# Side-chain changes in a minibinder against a probable L-asparaginase

The starting design was an 80-residue minibinder that had no reliable placement on its target, the probable L-asparaginase (ansA) of Deinococcus radiodurans. All structures and shifts in binding were computational predictions, and none was confirmed by measurement.

Target sequence: MPASLPRLALIHTGGTIASRPSPDGRGLTPQTPPALPGLEGVQVSEHQPFNLPSPHVTPAHMQQLAHLIEQLAGGHDAVVVTHGTDTLEETAFFLHLCLPAGLPVVLTGSMRHAEEVSWDGPGNLLDAAQVALCPQTAGRGPLVVFGGDIFDARTVTKVHTSAVDAFGGYPGPIGRIDRTAAGPQVHYFARPEPRPTFRPVTLERRVEILYAYAGWQGEGYAGALERADGLVIAALGTGNLPPELLPLIAATDKPVVLATRTHAGPILPVYGYAGGGATLVEAGAIPASFLNAHKARLLLLVLLNLGASREDIRRVFTQGVF

Starting binder sequence: SKVTIELRVDSPDEARRILWEILYLAMRYGAEVEFYIRNGKVTFTIEVNDPEEAERIAEEIKKLAEELGLKVEVEVREKE

Backbone model:
């Protein structure tokens, strides 16, 4: 009687892990999802809500995926999601915000396709399944598993365009999975933390991202602000902008969140010159803490769709309540 | 006040075999689950607010462990 076997939901969404070179030489095209390598003693159900390259995935697709996972929770003990790598970290963070932490959810993908020597799909998929099934994973919320590293959805990001070990982030992985003769070993370096679950009904609000650069005078700001319900600016260094942005930020009641274009590190609003981060925060800008621009955009999007006030948005970002 | 069920299992491999049932029980009863590894053994801690629920959970765990052929220790403690 196999009624007590673990139940794993495997959800395919697309990406290189589900792609092959086309016969006509035009590049990679979507194909049949990869088979899960043998995982004894586990009942696997397979689902495919969509089959998209990750640049085509939208927050609406992320919400669709969250709803599917909630539907599956009653009948499953863990979930693995395969996903293209370009937006995988955004889907992971959206699920982190919008799903309760109890059910293990692990996202993965591959940098290589099935016809490449040493392709990474089967290893990542098996690692993801085994991490998802590990008792220590319970209560941690959605995770990303890639190359044996286990990443928190809040901090993971793709840091290389083509390397097999393409995922990293600040401060780095929260655990590892290694294979031994006695089976997989999962080690975590951090304890799970309680966090809120956000449940927007719709995602109709708009959040745009602007990117700061040397000599930027605010080109595009007015138009973006008019179209959007909130903005994220990928600012310089610890959260600094050219001086032209200071009066523009002071003049709006719409939330303007400062993330950094720097690869790592939190917003630290310590500079007092015109456009320095301290002056921007004094004028009403919201520091994104350690979130990069596209994750800050997702958090802002979710909060706006919940009807959060500017003050509530500031509290969530600055107190790290996510 | 809180009632804690502790389940101790001899190894991580054995803990994995009962993991599903522990998490399922936690969901069904709305209970919080924590676990840790010490000296190669795994301890699950399940917290509920109702002593009758704690007794039911403990009995279900003992039954599940028996069905899976696992040697486990189960202890129920009241706190505060």

Each variant was built from, and compared with, the best design so far, called the reference.

## 1. M27Y

Binder M27, in helix 1, had no assignable target partner and was changed to tyrosine. With M27Y, binding was expected to stay as poor as that of the reference, and the change was dropped. The aromatic ring and its hydroxyl did not settle the binder on the target.

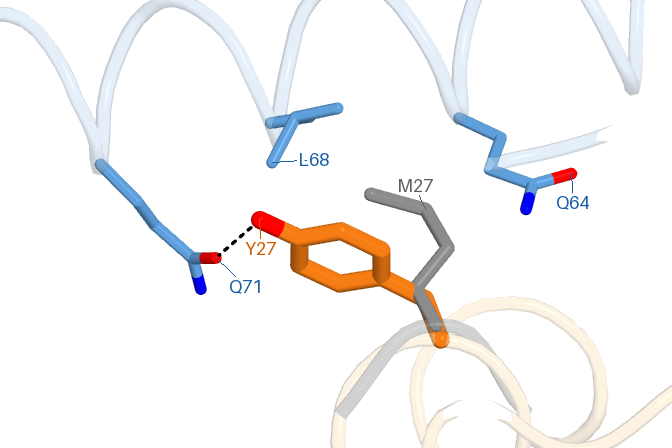
M27Y near target Q64, L68 and Q71, with the old binder overlaid on the new pose (old side chain gray, new orange, target residues blue). These views use one predicted model apiece and draw its polar contacts as dashes; the description keeps to bonds found in a majority of the models.

## 2. Y24F+R28K

These helix 1 changes removed the hydroxyl of Y24 and exchanged the guanidinium of R28 for an amine. Neither original residue had dependable contacts. In prediction, the pair was a neutral change to a poor design and was not kept. The binder's position remained undefined.

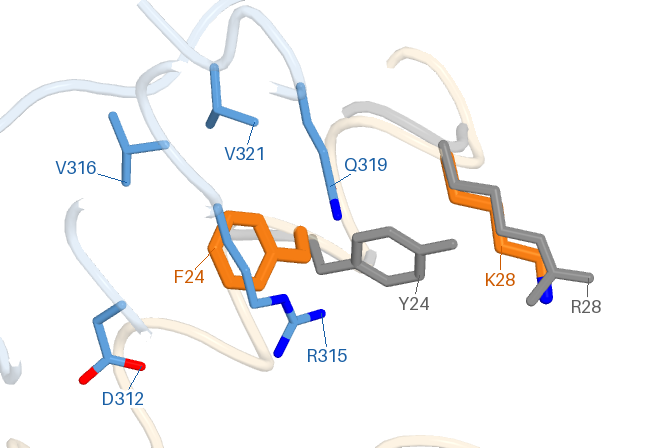
Y24F+R28K with target D312, R315, V316, Q319 and V321, the old binder superposed on the new pose.

## 3. Y24F+M27W+E47Y

Y24F was combined with a bulky tryptophan at position 27 and a tyrosine replacing acidic E47 in strand 3. No partners could be assigned to the old residues. The modelled complex showed equally poor binding, yet this variant became the reference and all three changes were carried forward. Its placement was still too uncertain to credit any new side chain with a contact.

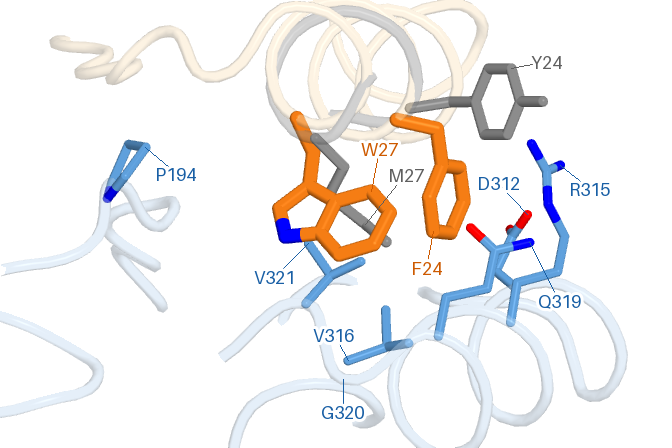
Y24F+M27W with target P194, D312, R315, V316, Q319, G320 and V321, the old binder superposed on the new pose.

## 4. R17K+W27Y+R28K

In helix 1, R17 and R28 became lysines and W27 became the smaller tyrosine; all had lacked defined contacts. Relative to the reference, the combination did not alter the poor predicted association and was discarded. No dependable interface emerged.

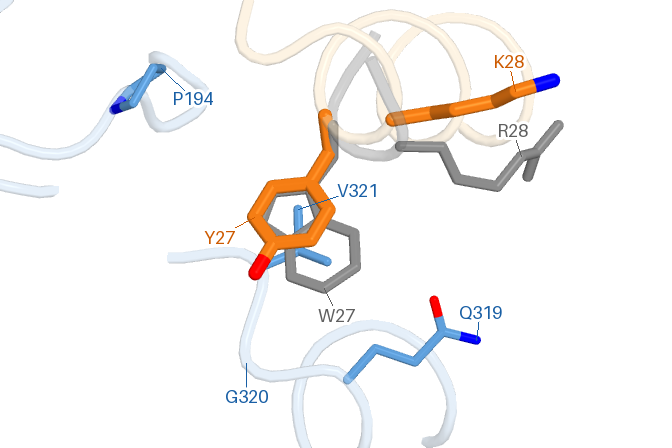
W27Y+R28K beside target P194, Q319, G320 and V321.

## 5. E21T

Binder E21, another helix 1 residue without an established partner, became a short, uncharged threonine. The expectation was that E21T left binding just as poor, so glutamate stayed. Removing this charge did not resolve where the binder sat.

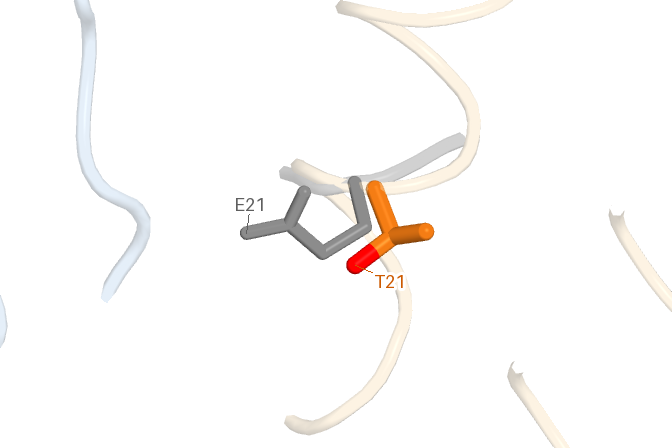
E21T, with the old binder overlaid on the new pose and no target residue near enough to draw.

## 6. R17K+R28K

R17 and R28, still without identifiable partners, became lysines, this time with W27 retained. Binding was expected to stay roughly level with the reference, which was kept. Both changes preserved positive charge, and the binder again could not be placed reliably.

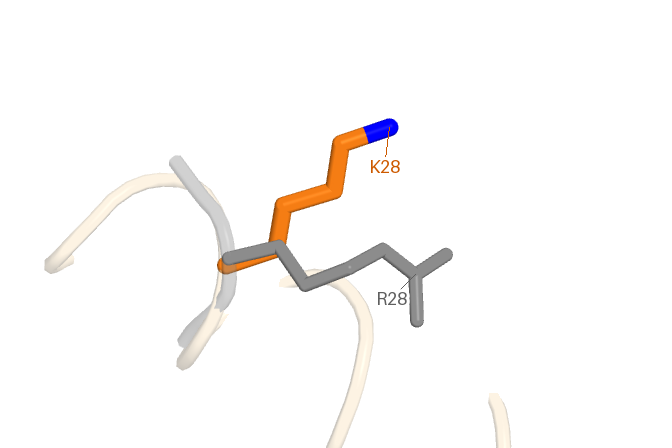
R28K, with no target residue within drawing range.

## 7. L23I

Binder L23, in helix 1, had no defined contact and became its β-branched isomer, isoleucine. L23I was a large predicted improvement, and the variant became the reference. The binder now had a defined position, with I23 resting against target P196.

Because the change was made alone, the gain belonged to it, in a background that already held F24 and W27. Leucine and isoleucine are alike in size and hydrophobicity, so shape was the likely cause: branching nearer the backbone may have let the helix fit better against the proline ring.

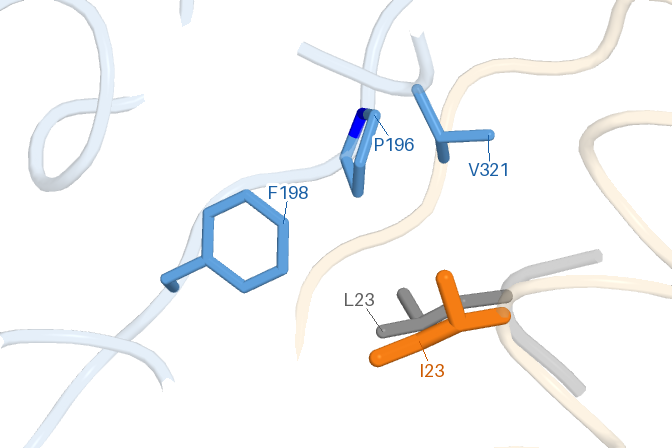
L23I with target P196, F198 and V321.

## 8. E6T+T45W

E6 in strand 1 became threonine and T45 in strand 3 became tryptophan; neither had touched the target consistently. Following E6T+T45W, the complex showed essentially unchanged computed binding, and the reference stood.

The new residues also stayed off the target. Elsewhere, binder W20 gained packing against target V316 and binder E34 against target P100, while binder F24 lost contact with target D312. These shifts may have offset one another.

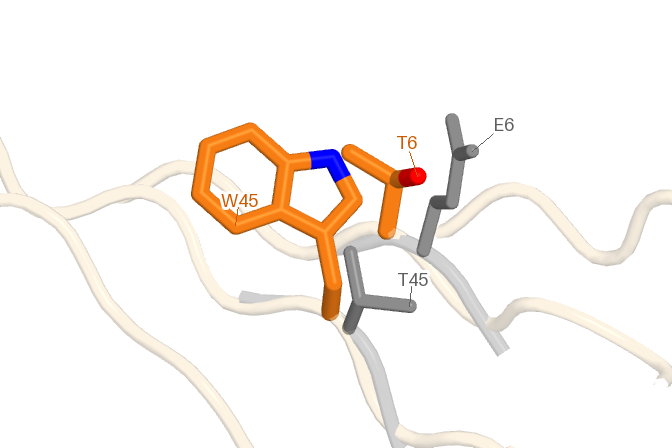
E6T+T45W, with no target residue close enough to show.

## 9. L7F+R17K

L7 in strand 1 was enlarged to phenylalanine, and R17 became lysine. Neither had a persistent target contact. The pair did not appreciably alter the predicted association and was not retained.

F7 and K17 likewise found no lasting partner. Binder W20 reached target V316 and binder I23 reached target F198, whereas binder F24 left target D312. Additional hydrophobic contact thus did not necessarily make a better design.

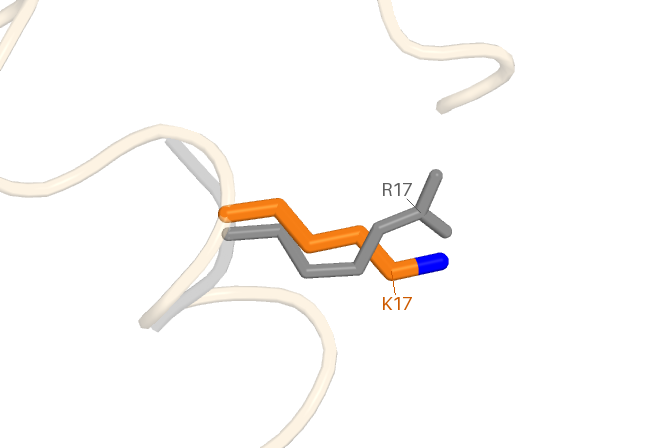
R17K, with no target residue in range.

## 10. T43V+Y47R

In strand 3, T43 became valine and Y47 became arginine; neither had engaged the target steadily. The prediction was that T43V+Y47R strengthened binding, and both changes entered the reference.

V43 and R47 made no steady target contacts either, so contacts did not explain the gain. Valine suits β-strands and arginine suits exposed surfaces, so the binder's own fold may have benefited, but the two effects were not separated.

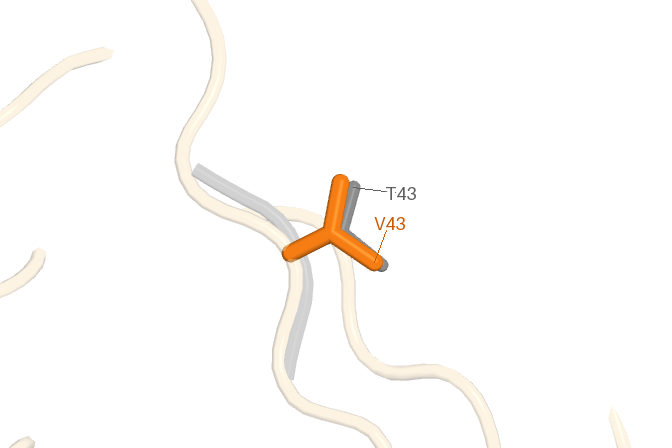
T43V, with no target residue near enough to appear.

## 11. V42I+V43T+T45W

Three strand 3 residues without regular target contact were changed: V42 to isoleucine, V43 back to threonine and T45 to tryptophan. Binding was expected to decrease, although with some doubt, and the reference was kept.

None of the new side chains engaged the target. Binder R16 gained packing against target G307 and binder E34 against target P100, while binder E32 lost target P194. A preference for valine at position 43 would fit both this result and variant 10, but neither isolated it.

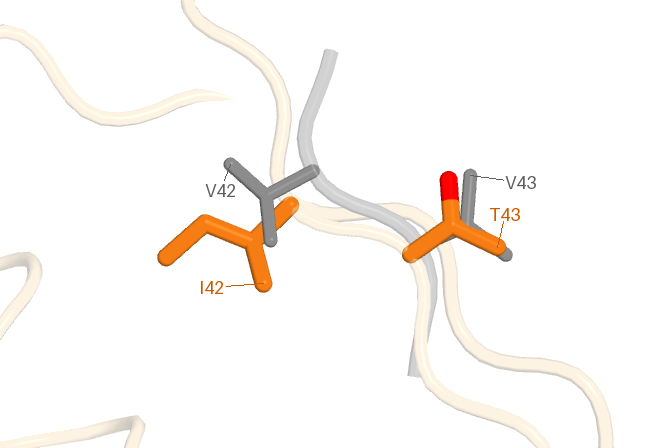
V42I+V43T, with no target residue within drawing distance.

## 12. W20F

Binder W20, in helix 1, lay against target F198, L303, L306, A308, D312 and V316, and was reduced to phenylalanine. W20F amounted to a roughly neutral change in predicted binding, and tryptophan was retained.

F20 kept those partners except V316. Binder L19 gained contact with target L306 as binder F35 lost it, and the salt bridge from binder E21 to target R315 disappeared. The smaller ring apparently covered enough of this largely nonpolar patch.

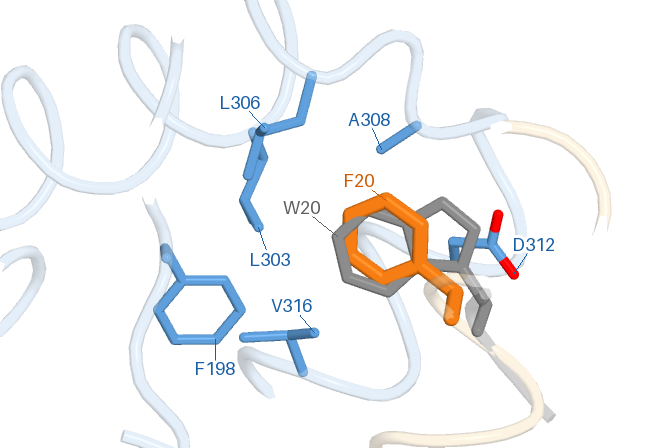
W20F among target F198, L303, L306, A308, D312 and V316.

## 13. R8K+G30N

Binder R8, in strand 1 and without a steady partner, became lysine. Loop residue G30, which only grazed target P194, became asparagine. Following R8K+G30N, the modelled complex showed about the same binding, and neither change was adopted.

K8 stayed off the interface, while N30 packed against P194. That gain may have been balanced by the loss of contacts from binder E21 to target R315 and from binder F24 to target V321.

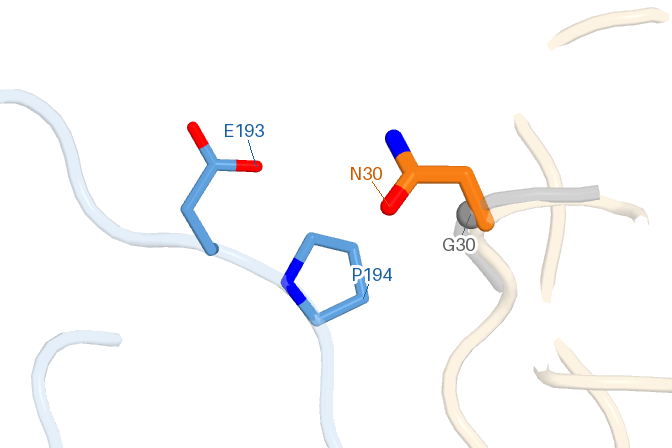
G30N next to target E193 and P194.

## 14. L7F+R28K

Binder L7, which had no consistent target contact, became phenylalanine, and R28, which sat near the like-charged target R315, became lysine. Relative to the reference, the predicted association hardly differed, and the pair was set aside.

Neither new residue held a target contact, so the close approach of positive charges was gone. However, binder E21 lost its salt bridge to target R315, and target R199 lost both its salt bridge with binder E34 and its hydrogen bond with the backbone of binder F35. These losses may have cancelled any relief of repulsion.

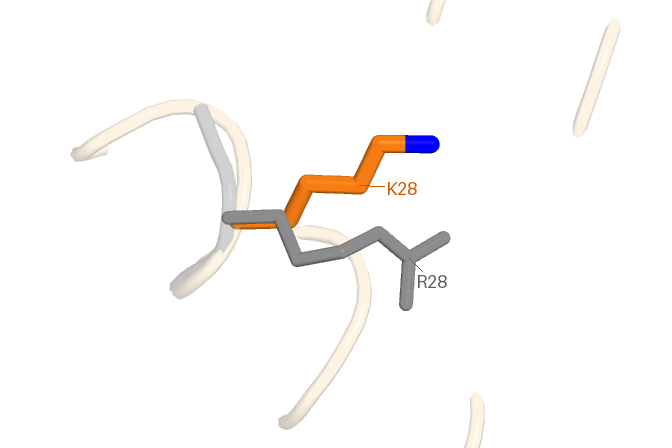
R28K, with no target residue close enough to include.

## 15. G30N+E34Q

Binder G30, lightly touching target P194, again became asparagine. E34 in strand 2, which formed a salt bridge with target R199, became glutamine. The computed outcome was that binding remained about the same, so the reference stayed.

N30 again packed against P194, and Q34 hydrogen-bonded to R199. A neutral polar partner therefore seemed adequate for this arginine, although compensation by N30 could not be excluded.

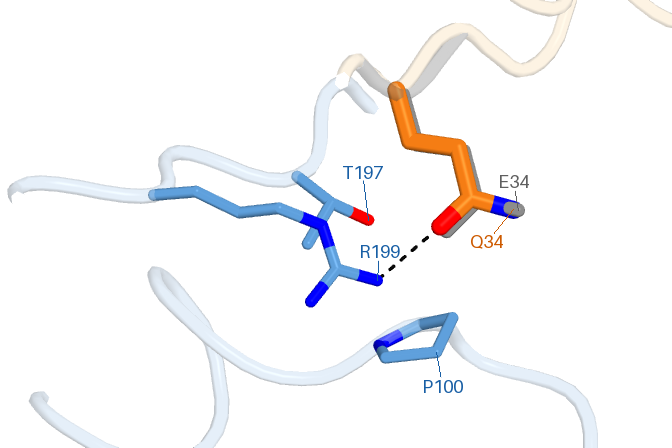
E34Q with target P100, T197 and R199.

## The resulting design and the target's preferences

The best design was variant 10, which differed from the start by L23I+Y24F+M27W+T43V+E47R. It was predicted to bind far better than the starting design, and its interface was modelled with moderate confidence.

Final binder sequence: SKVTIELRVDSPDEARRILWEIIFLAWRYGAEVEFYIRNGKVVFTIRVNDPEEAERIAEEIKKLAEELGLKVEVEVREKE

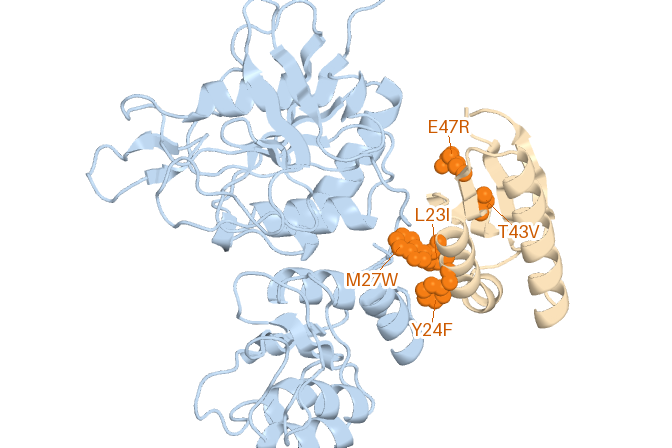
The whole final complex, with the target pale blue, the binder pale orange and side chains that differ from the start as orange spheres.

The predictions favored a hydrophobic face on binder helix 1. The clearest preference was for isoleucine over leucine at position 23, against target P196. Position 20 accepted either tryptophan or phenylalanine on the patch around target F198, L303 and L306. Binder F24 lay on target D312, R315, V316 and V321, and binder W27 on target P196, G320 and V321. Neither aromatic change was tested alone, and together they did not position the binder before L23I.

Binder strand 2 ran alongside a target loop. Binder E32 packed against target P194, and binder V33 touched target P196 and formed a backbone-to-backbone hydrogen bond with target T197. Binder F35 covered target F198 and L306 and made a backbone hydrogen bond to target R199. Binder E21 and E34 paired with target R315 and R199, respectively, although variants lacking these salt bridges fared about as well.

Overall, the predictions favored keeping I23, its aromatic neighbors, the strand pairing and a polar partner for target R199, with V43 and R47 together away from the interface. They argued against leucine at position 23 and, tentatively, against V42I+V43T+T45W. Variants that exchanged arginine for lysine or added packing at position 30 offered no predicted advantage.